The target, a phage tail protein from Flavobacteriaceae: MRIKIGTNEVYHETDATLNWQREFKEIASKDTTGVENTPGKSSWSLSSNAYARNAPGTENDLKAISDAGQSGVLVDVEFTDGVAGNVVFSGKAYIESFSVKSTNDETVTFDYSLKGNGVLMTGIAV

The starting binder, a nanobody of 126 residues: QVQLQESGGGLVQAGGSLRLSCAASGNILIIALMGWYRQAPGKERELVASITRGGSTNYADSVKGRFTISRDNAKNTVYLQMNSLKPEDTAVYYCAAERLRIDLGGFRVRYEYAYWGQGTQVTVSS

Computed backbone of the complex, before any changes:
């Protein structure tokens, strides 16, 4: 997500939420007063809101998301705040859902969610 | 890894027709877009037609109404039907495949990386 203020430029802003979780399986224990567990599979998902109609490329982004989602493409995903030295998450995902809003003639926003497929990788932005 | 195999080129008289085929193999789940490019001697490679995995098409102005791109989902094969061929259509025709990338920090949804076939010669004589 990026905002530039103090010039004539306005960058597009996207809200996104990354979720990661792991399943655990409770194991039998004869002598403990607390629960013991063994780790299972992990999964991740990501949801995103995207931007106004007047922004360059917005209609192309919606078209690409719709085409990939409806055709079952496995997409490459990168999630970062765009700051060098900060954390980057990356992985592959299917498009799980999308929705489209129109709030007047010229403004279109859309949301989409990604269902992670395989590992979520952690790295450092360059 | 994606491999592309073109077929169907050859020599044809002006006004005639040819049908090119491009079969994709390997990691086909990542292919979001396939298409045809051509390169005539002394010219740069140019887009002729493309089709998304969802079936959405795009054509160069010079071929609209004469060429039709289509996709057989079961065979992972894209076809270019070339009708009303002209001498200026003479070129090496290359199949290409691209994947979809989503970069959530930069508001970027884009097709990227082309996997290329070896090319097939189309020659249109007067």
């Amino acid at each position: 997500m990026r905002i530039k203020i103090g010039t004539n430029e306005v960058y597009h802003e996207t809200d996104a939420t990354l979720n990661w979780q792991r399943e655990f399986k409770e194991i039998a224990s004869k002598d403990t007063t607390g629960v013991e567990n063994t780790p299972g599979k992990s999964s991740w998902s990501l949801s995103s809101n995207a931007y106004a109609r007047n922004a360059p490329g917005t209609e192309n982004d919606l078209k690409a998301i719709s085409d990939a989602g409806q055709s079952g493409v496995l997409v490459d995903v990168e999630f970062t705040d765009g700051v060098a030295g900060n954390v980057v998450f990356s992985g592959k995902a299917y498009i799980e859902s999308f929705s489209v809003k129109s709030t007047n003639d010229e403004t279109v926003t859309f949301d989409y969610s990604l269902k992670g497929n395989g590992v979520l990788m952690t790295g450092i932005a360059v | 890894q994606v491999q592309l195999q073109e077929s169907g080129g050859g020599l044809v008289q002006a006004g005639g027709s040819l049908r090119l085929s491009c079969a994709a193999s390997g990691n086909i789940l990542i292919i979001a877009l396939m298409g045809w490019y051509r390169q005539a001697p002394g010219k740069e490679r140019e887009l002729v037609a493309s089709i998304t995995r969802g079936g959405s098409t795009n054509y160069a102005d010079s071929v609209k109404g004469r060429f039709t791109i289509s996709r057989d989902n079961a065979k992972n094969t894209v076809y270019l039907q070339m009708n009303s061929l002209k001498p200026e259509d003479t070129a090496v025709y290359y199949c290409a495949a691209e994947r979809l990338r989503i970069d959530l920090g930069g508001f970027r949804v884009r097709y990227e990386y082309a996997y290329w076939g070896q090319g097939t010669q189309v020659t249109v004589s007067s």

Numbering runs sequentially along each chain rather than by an antibody scheme. Nothing here has been tested at the bench: structures and effects on binding are all computed predictions.

The site combines a target helix bearing D61, K63 and D67, a strand from V75 to T80, and nearby hydrophobic residues such as L46, F110, Y112 and L114. The binder's third variable loop, CDR3, lies along that strand, where its L100, I102 and L104 make backbone hydrogen bonds with target D76 and E78. CDR2 meets the helix, and CDR1 touches target V73 and L74. Each round changes the binder, starting from the best design so far.

## Round 1: L29H, I102L, G105F, F107W

Would L29H, I102L, G105F and F107W together strengthen the binder's grip? No, they weaken the predicted grip, and the starting design stays. In that design, binder L29 bonds to the backbone of target L74, while binder I102 rests against target I65, V75 and Y112. Binder G105 only grazes the surface, and F107 lies on target E13 and T14. The variant cannot be placed reliably. Larger rings at 105 and 107 may crowd the loop, but no single change can be blamed.

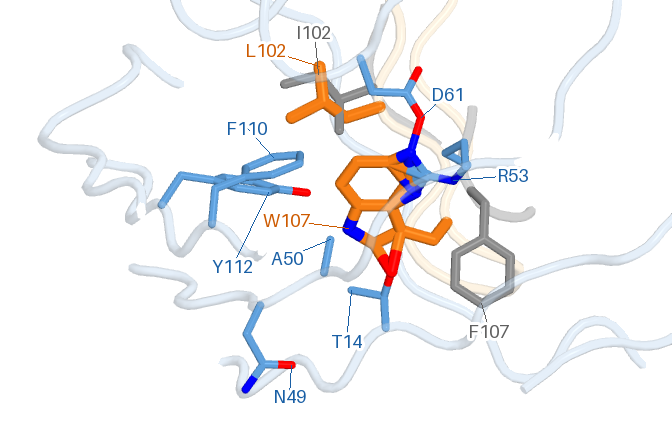
I102L and F107W, with old side chains gray, new ones orange, and target residues including T14, F110 and Y112 blue. In every panel, a dashed line is a polar contact in that particular model; the discussion ignores those that don't recur across predictions.

## Round 2: G105P, F107L

Can G105P with F107L be regarded as beneficial for engaging the target? Yes, the pair is predicted to help, and both carry forward. Where glycine hardly reached target E78 and T80, proline sits against target F79 and T80. Binder residue 107 leaves target E13 and T14 for the aromatic F110 and Y112, although binder I102 loses target I65 and Y112. A stiffer loop and a more hydrophobic setting for leucine are both plausible contributors.

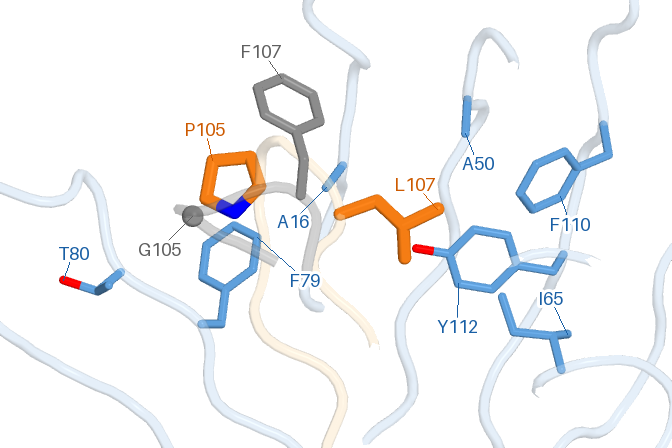
G105P and F107L with target F79, T80, F110 and Y112.

## Round 3: P105Q

Does the P105Q variant gain or lose affinity? It loses predicted affinity, so proline stays. Glutamine touches target T80 and G82 but gives up F79. Binder L104 also loses its backbone bond to target T80, and binder L107 slips off target F110, even as binder I102 gains packing. These scattered effects suggest that proline's ring holds the surrounding loop in shape.

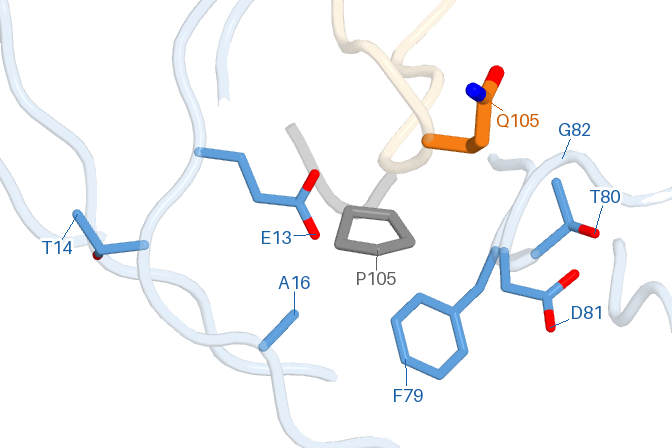
P105Q with target F79, T80 and G82.

## Round 4: L29P, I30T, S56D, P105G

Would L29P, I30T, S56D and P105G tighten the hold on the target? No, the modelled hold is far weaker, and none is kept. Beforehand, binder L29 and I30 engage target L74, binder S56 hydrogen-bonds to target K63, and binder P105 meets target F79 and T80. No dependable arrangement emerges afterward. Glycine may loosen CDR3, and proline, which lacks a backbone NH, may disturb CDR1, but their effects cannot be separated.

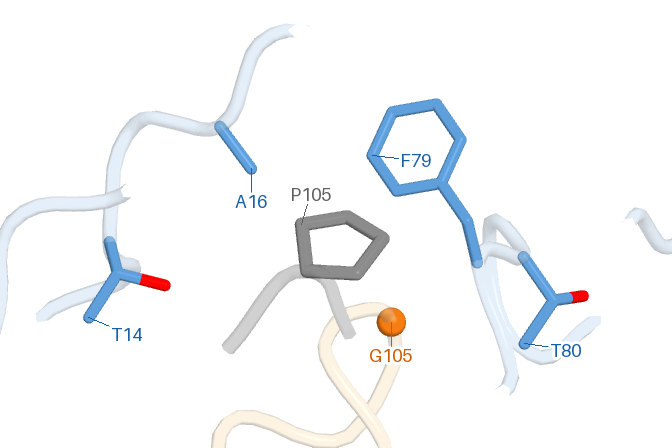
P105G with target T14, A16, F79 and T80.

## Round 5: L29Y, S56D, L100K, I102V

Can we count L29Y, S56D, L100K and I102V as beneficial? No, the set is predicted to be highly detrimental and is dropped. Besides altering the residues that bond to target L74 and K63, it replaces binder L100 and I102, which pair with the target strand. How the variant would sit is uncertain. One possible cost is putting a charged lysine where leucine meets the nonpolar target A64 and V75.

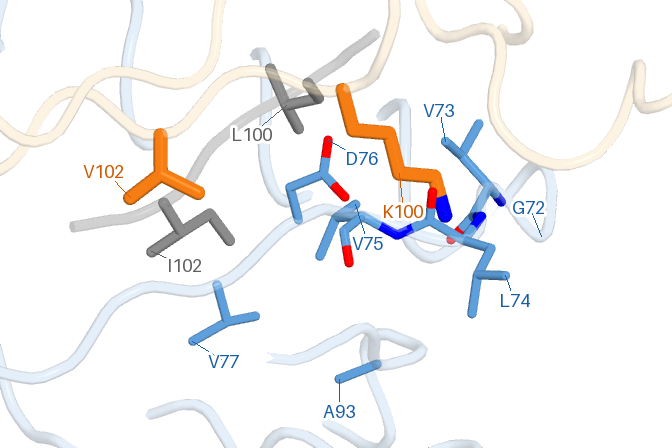
L100K and I102V laid onto the earlier design's pose, with target V73, V75 and D76.

## Round 6: D103M

Does D103M gain affinity for the target, or lose it? It gains predicted affinity and joins the best design so far. The binder's aspartate sat close to target E78, negative beside negative. Methionine is neutral and scarcely touches that glutamate, so the benefit probably comes from relieving repulsion. Elsewhere, binder R110 gains a salt bridge to target D61, while some contacts lapse, including the hydrogen bond from binder R53 to target S71.

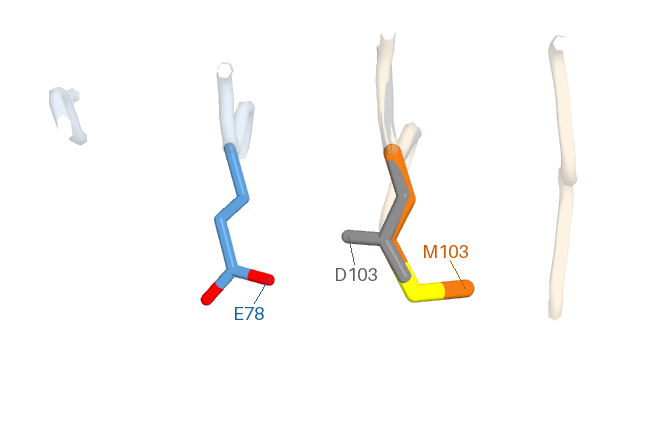
D103M with target E78.

## Round 7: I30V, S56Y, I102L, G106V

Would I30V, S56Y, I102L and G106V strengthen the grip? Yes, computed binding strengthens, and all four are kept. Binder Y56 trades serine's hydrogen bond to target K63 for packing against K63 and D67, as suits a broad ring lying on a helix. Binder L102 keeps its backbone bonds and its contact with target V75, and also reaches target L114. Binder V30 still rests on target L74, while binder V106 merely brushes target H12 and T14. The hydrogen bond from binder R53 returns, and the R110 salt bridge goes. Credit belongs to the group.

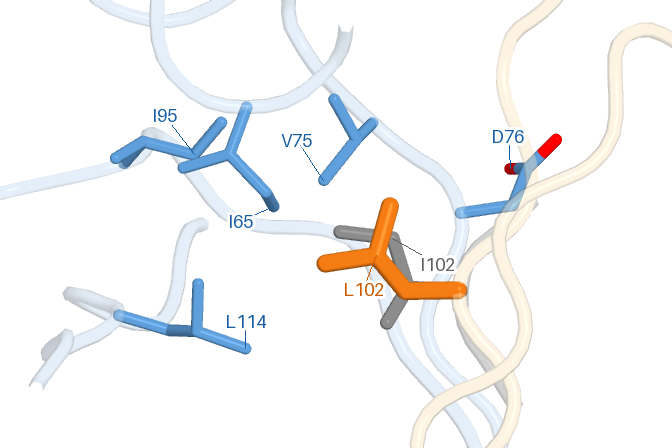
I102L with target I65, V75 and L114.

## Round 8: L107Y, R108Y, V109N, Y111R

Can L107Y, R108Y, V109N and Y111R be considered helpful? No, they are computed to be very harmful and are discarded. Until now, binder L107 nestles against target A50, F110 and Y112, and binder V109 against target D61, while binder R108 and Y111 make little or no contact. The variant has no trustworthy placement, so a poor fit for tyrosine in leucine's hydrophobic patch is only a guess.

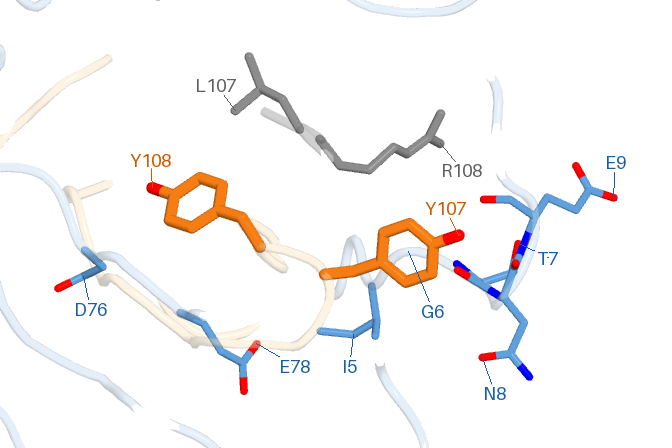
L107Y and R108Y laid onto the earlier design's pose, with target I5 to E9, D76 and E78.

## Round 9: V30T

Does the V30T variant gain or lose affinity? Neither: predicted affinity is about the same, and valine stays. Both side chains lie against target L74. Threonine has nearly valine's shape, and this contact apparently tolerates its hydroxyl.

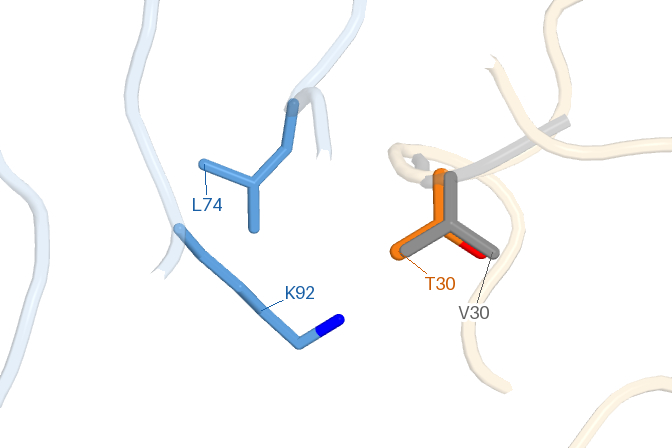
V30T with target L74 and K92.

## Round 10: Y56S, L107F

Would Y56S and L107F give a firmer grip? No, the predicted grip is much weaker, so neither is adopted. Serine regains its hydrogen bond to target K63 but gives up tyrosine's packing on the helix. Phenylalanine keeps target A50, F110 and Y112 and adds D61 and I65, while binder R101 stops leaning on target D76. Reaching more residues at 107 evidently does not ensure a better design, though either reversal could cause the loss.

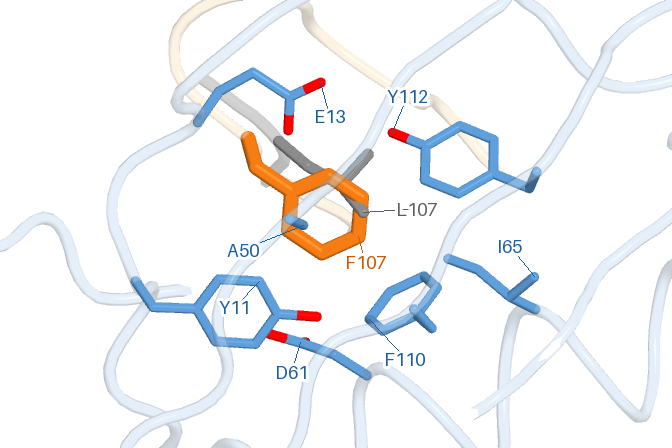
L107F with target A50, D61, I65, F110 and Y112.

## Round 11: R53Y

Can R53Y be regarded as beneficial? No, it is predicted to be strongly detrimental, and arginine remains. Tyrosine still contacts target S71 and V73 but lacks arginine's hydrogen bond to the S71 backbone. Binder A32 and T52 also lose their packing against target V73 and D67, respectively. A long, flexible hydrogen-bond donor seems to seat this part of the binder in a way the rigid ring cannot.

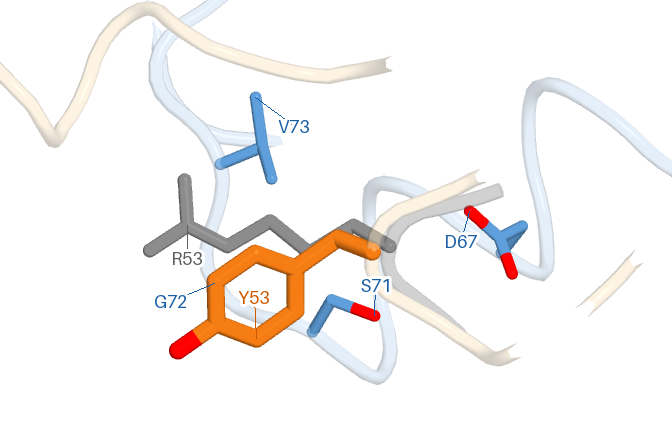
R53Y with target D67, S71, G72 and V73.

## Round 12: L100W

Does L100W raise or lower affinity? It lowers expected affinity sharply, so leucine stays. Binder L100 touches target V75 and pairs its backbone with target D76, whereas the tryptophan variant finds no convincing position. The large indole probably lacks room between helix and strand, which could disrupt that pairing.

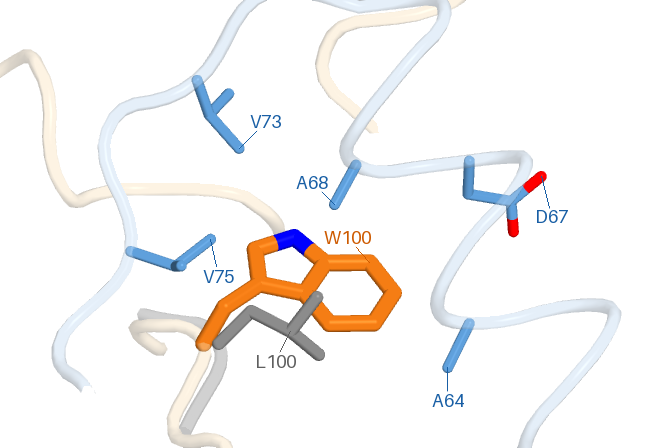
L100W with target A64, A68, V73 and V75.

## Round 13: V30I, Y111K

Would V30I with Y111K strengthen binding? No, modelled binding is far weaker, and both are set aside. Binder residue 30 goes from resting on target L74 to skimming V73 and L74. Binder residue 111 swaps a faint contact with target A64 for another with E59, and binder M103 and L107 actually gain packing. The contacts do not explain so large a loss.

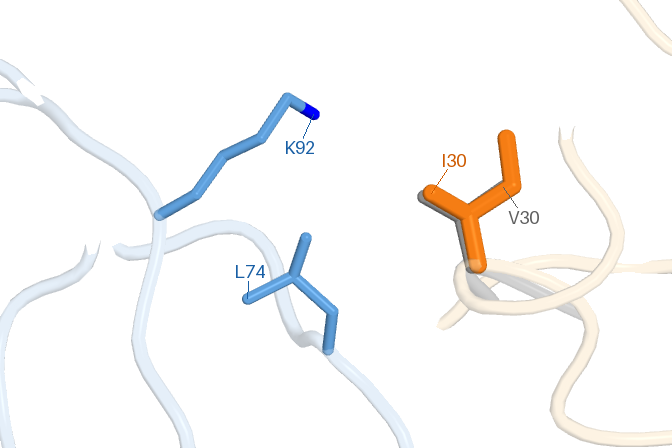
V30I with target L74 and K92.

## Round 14: L29F, E98V, L102S, L104I

Can L29F, E98V, L102S and L104I be called beneficial? No, they greatly impair predicted engagement and are not kept. Binder L29 had a backbone bond to target L74, and binder E98 had no stable contact. Binder L102 covered target V75 and L114, and binder L104 covered target L46, F79 and Y112. The new arrangement is unresolved, but a small polar serine and a differently branched isoleucine could spoil that hydrophobic fit.

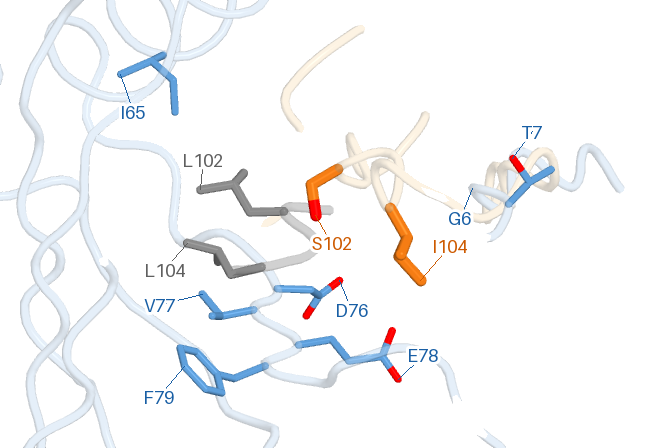
L102S and L104I laid onto the earlier design's pose, with target I65 and D76 to F79.

## Round 15: L29E, E98G

Does the variant with L29E and E98G gain or lose affinity? Neither: computed affinity hardly moves, and the best design so far stands. Binder E29 keeps leucine's backbone bond to target L74 and adds packing there, while binder residue 98 still makes no lasting contact. A bond made through the backbone plausibly leaves some freedom in the side chain.

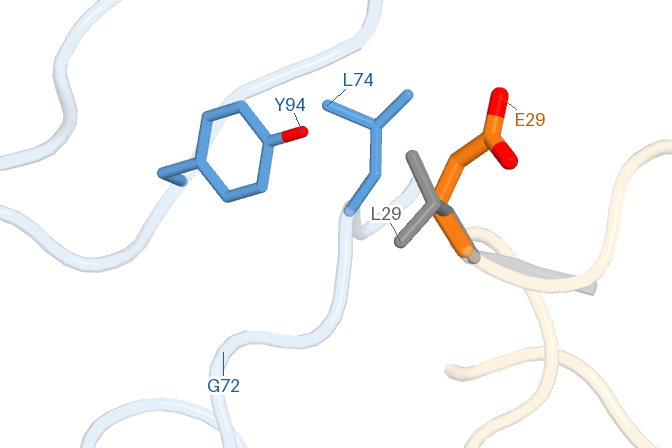
L29E with target G72, L74 and Y94.

## What the target wants

The best design overall: QVQLQESGGGLVQAGGSLRLSCAASGNILVIALMGWYRQAPGKERELVASITRGGYTNYADSVKGRFTISRDNAKNTVYLQMNSLKPEDTAVYYCAAERLRLMLPVLRVRYEYAYWGQGTQVTVSS

It carries I30V, S56Y, I102L, D103M, G105P, G106V and F107L. It is predicted to bind far better than the start, with moderate confidence in the modelled interface.

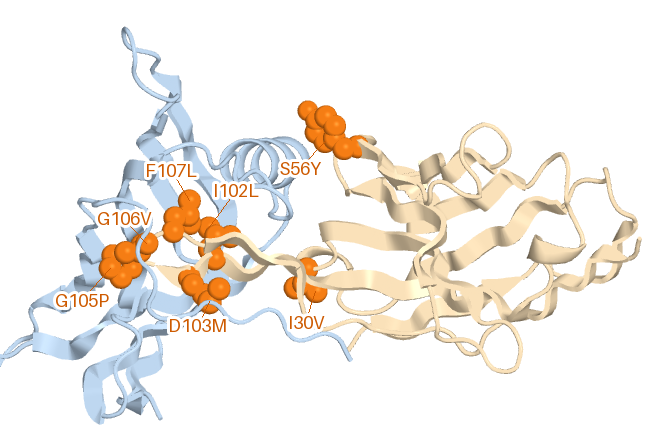
The whole final complex, with the target pale blue, the binder pale orange, and side chains that differ from the start as orange spheres.

The predictions favor a CDR3 that pairs its backbone with target D76, E78 and T80 and presents leucines at 100, 102, 104 and 107 to the adjoining hydrophobic surface. They favor proline at binder 105 and an uncharged residue at 103. Binder R99 and R101 form salt bridges with the strand's acids, though neither is varied here. Along the helix, arginine is preferred at binder 53, and tyrosine at 56 has support only from combined changes. Binder positions 29 and 30 tolerate some polarity.

The predictions argue against a negative charge beside target E78, a bulky ring at binder 100, giving up the proline at 105, and replacing the arginine at 53 that bonds to the backbone of target S71.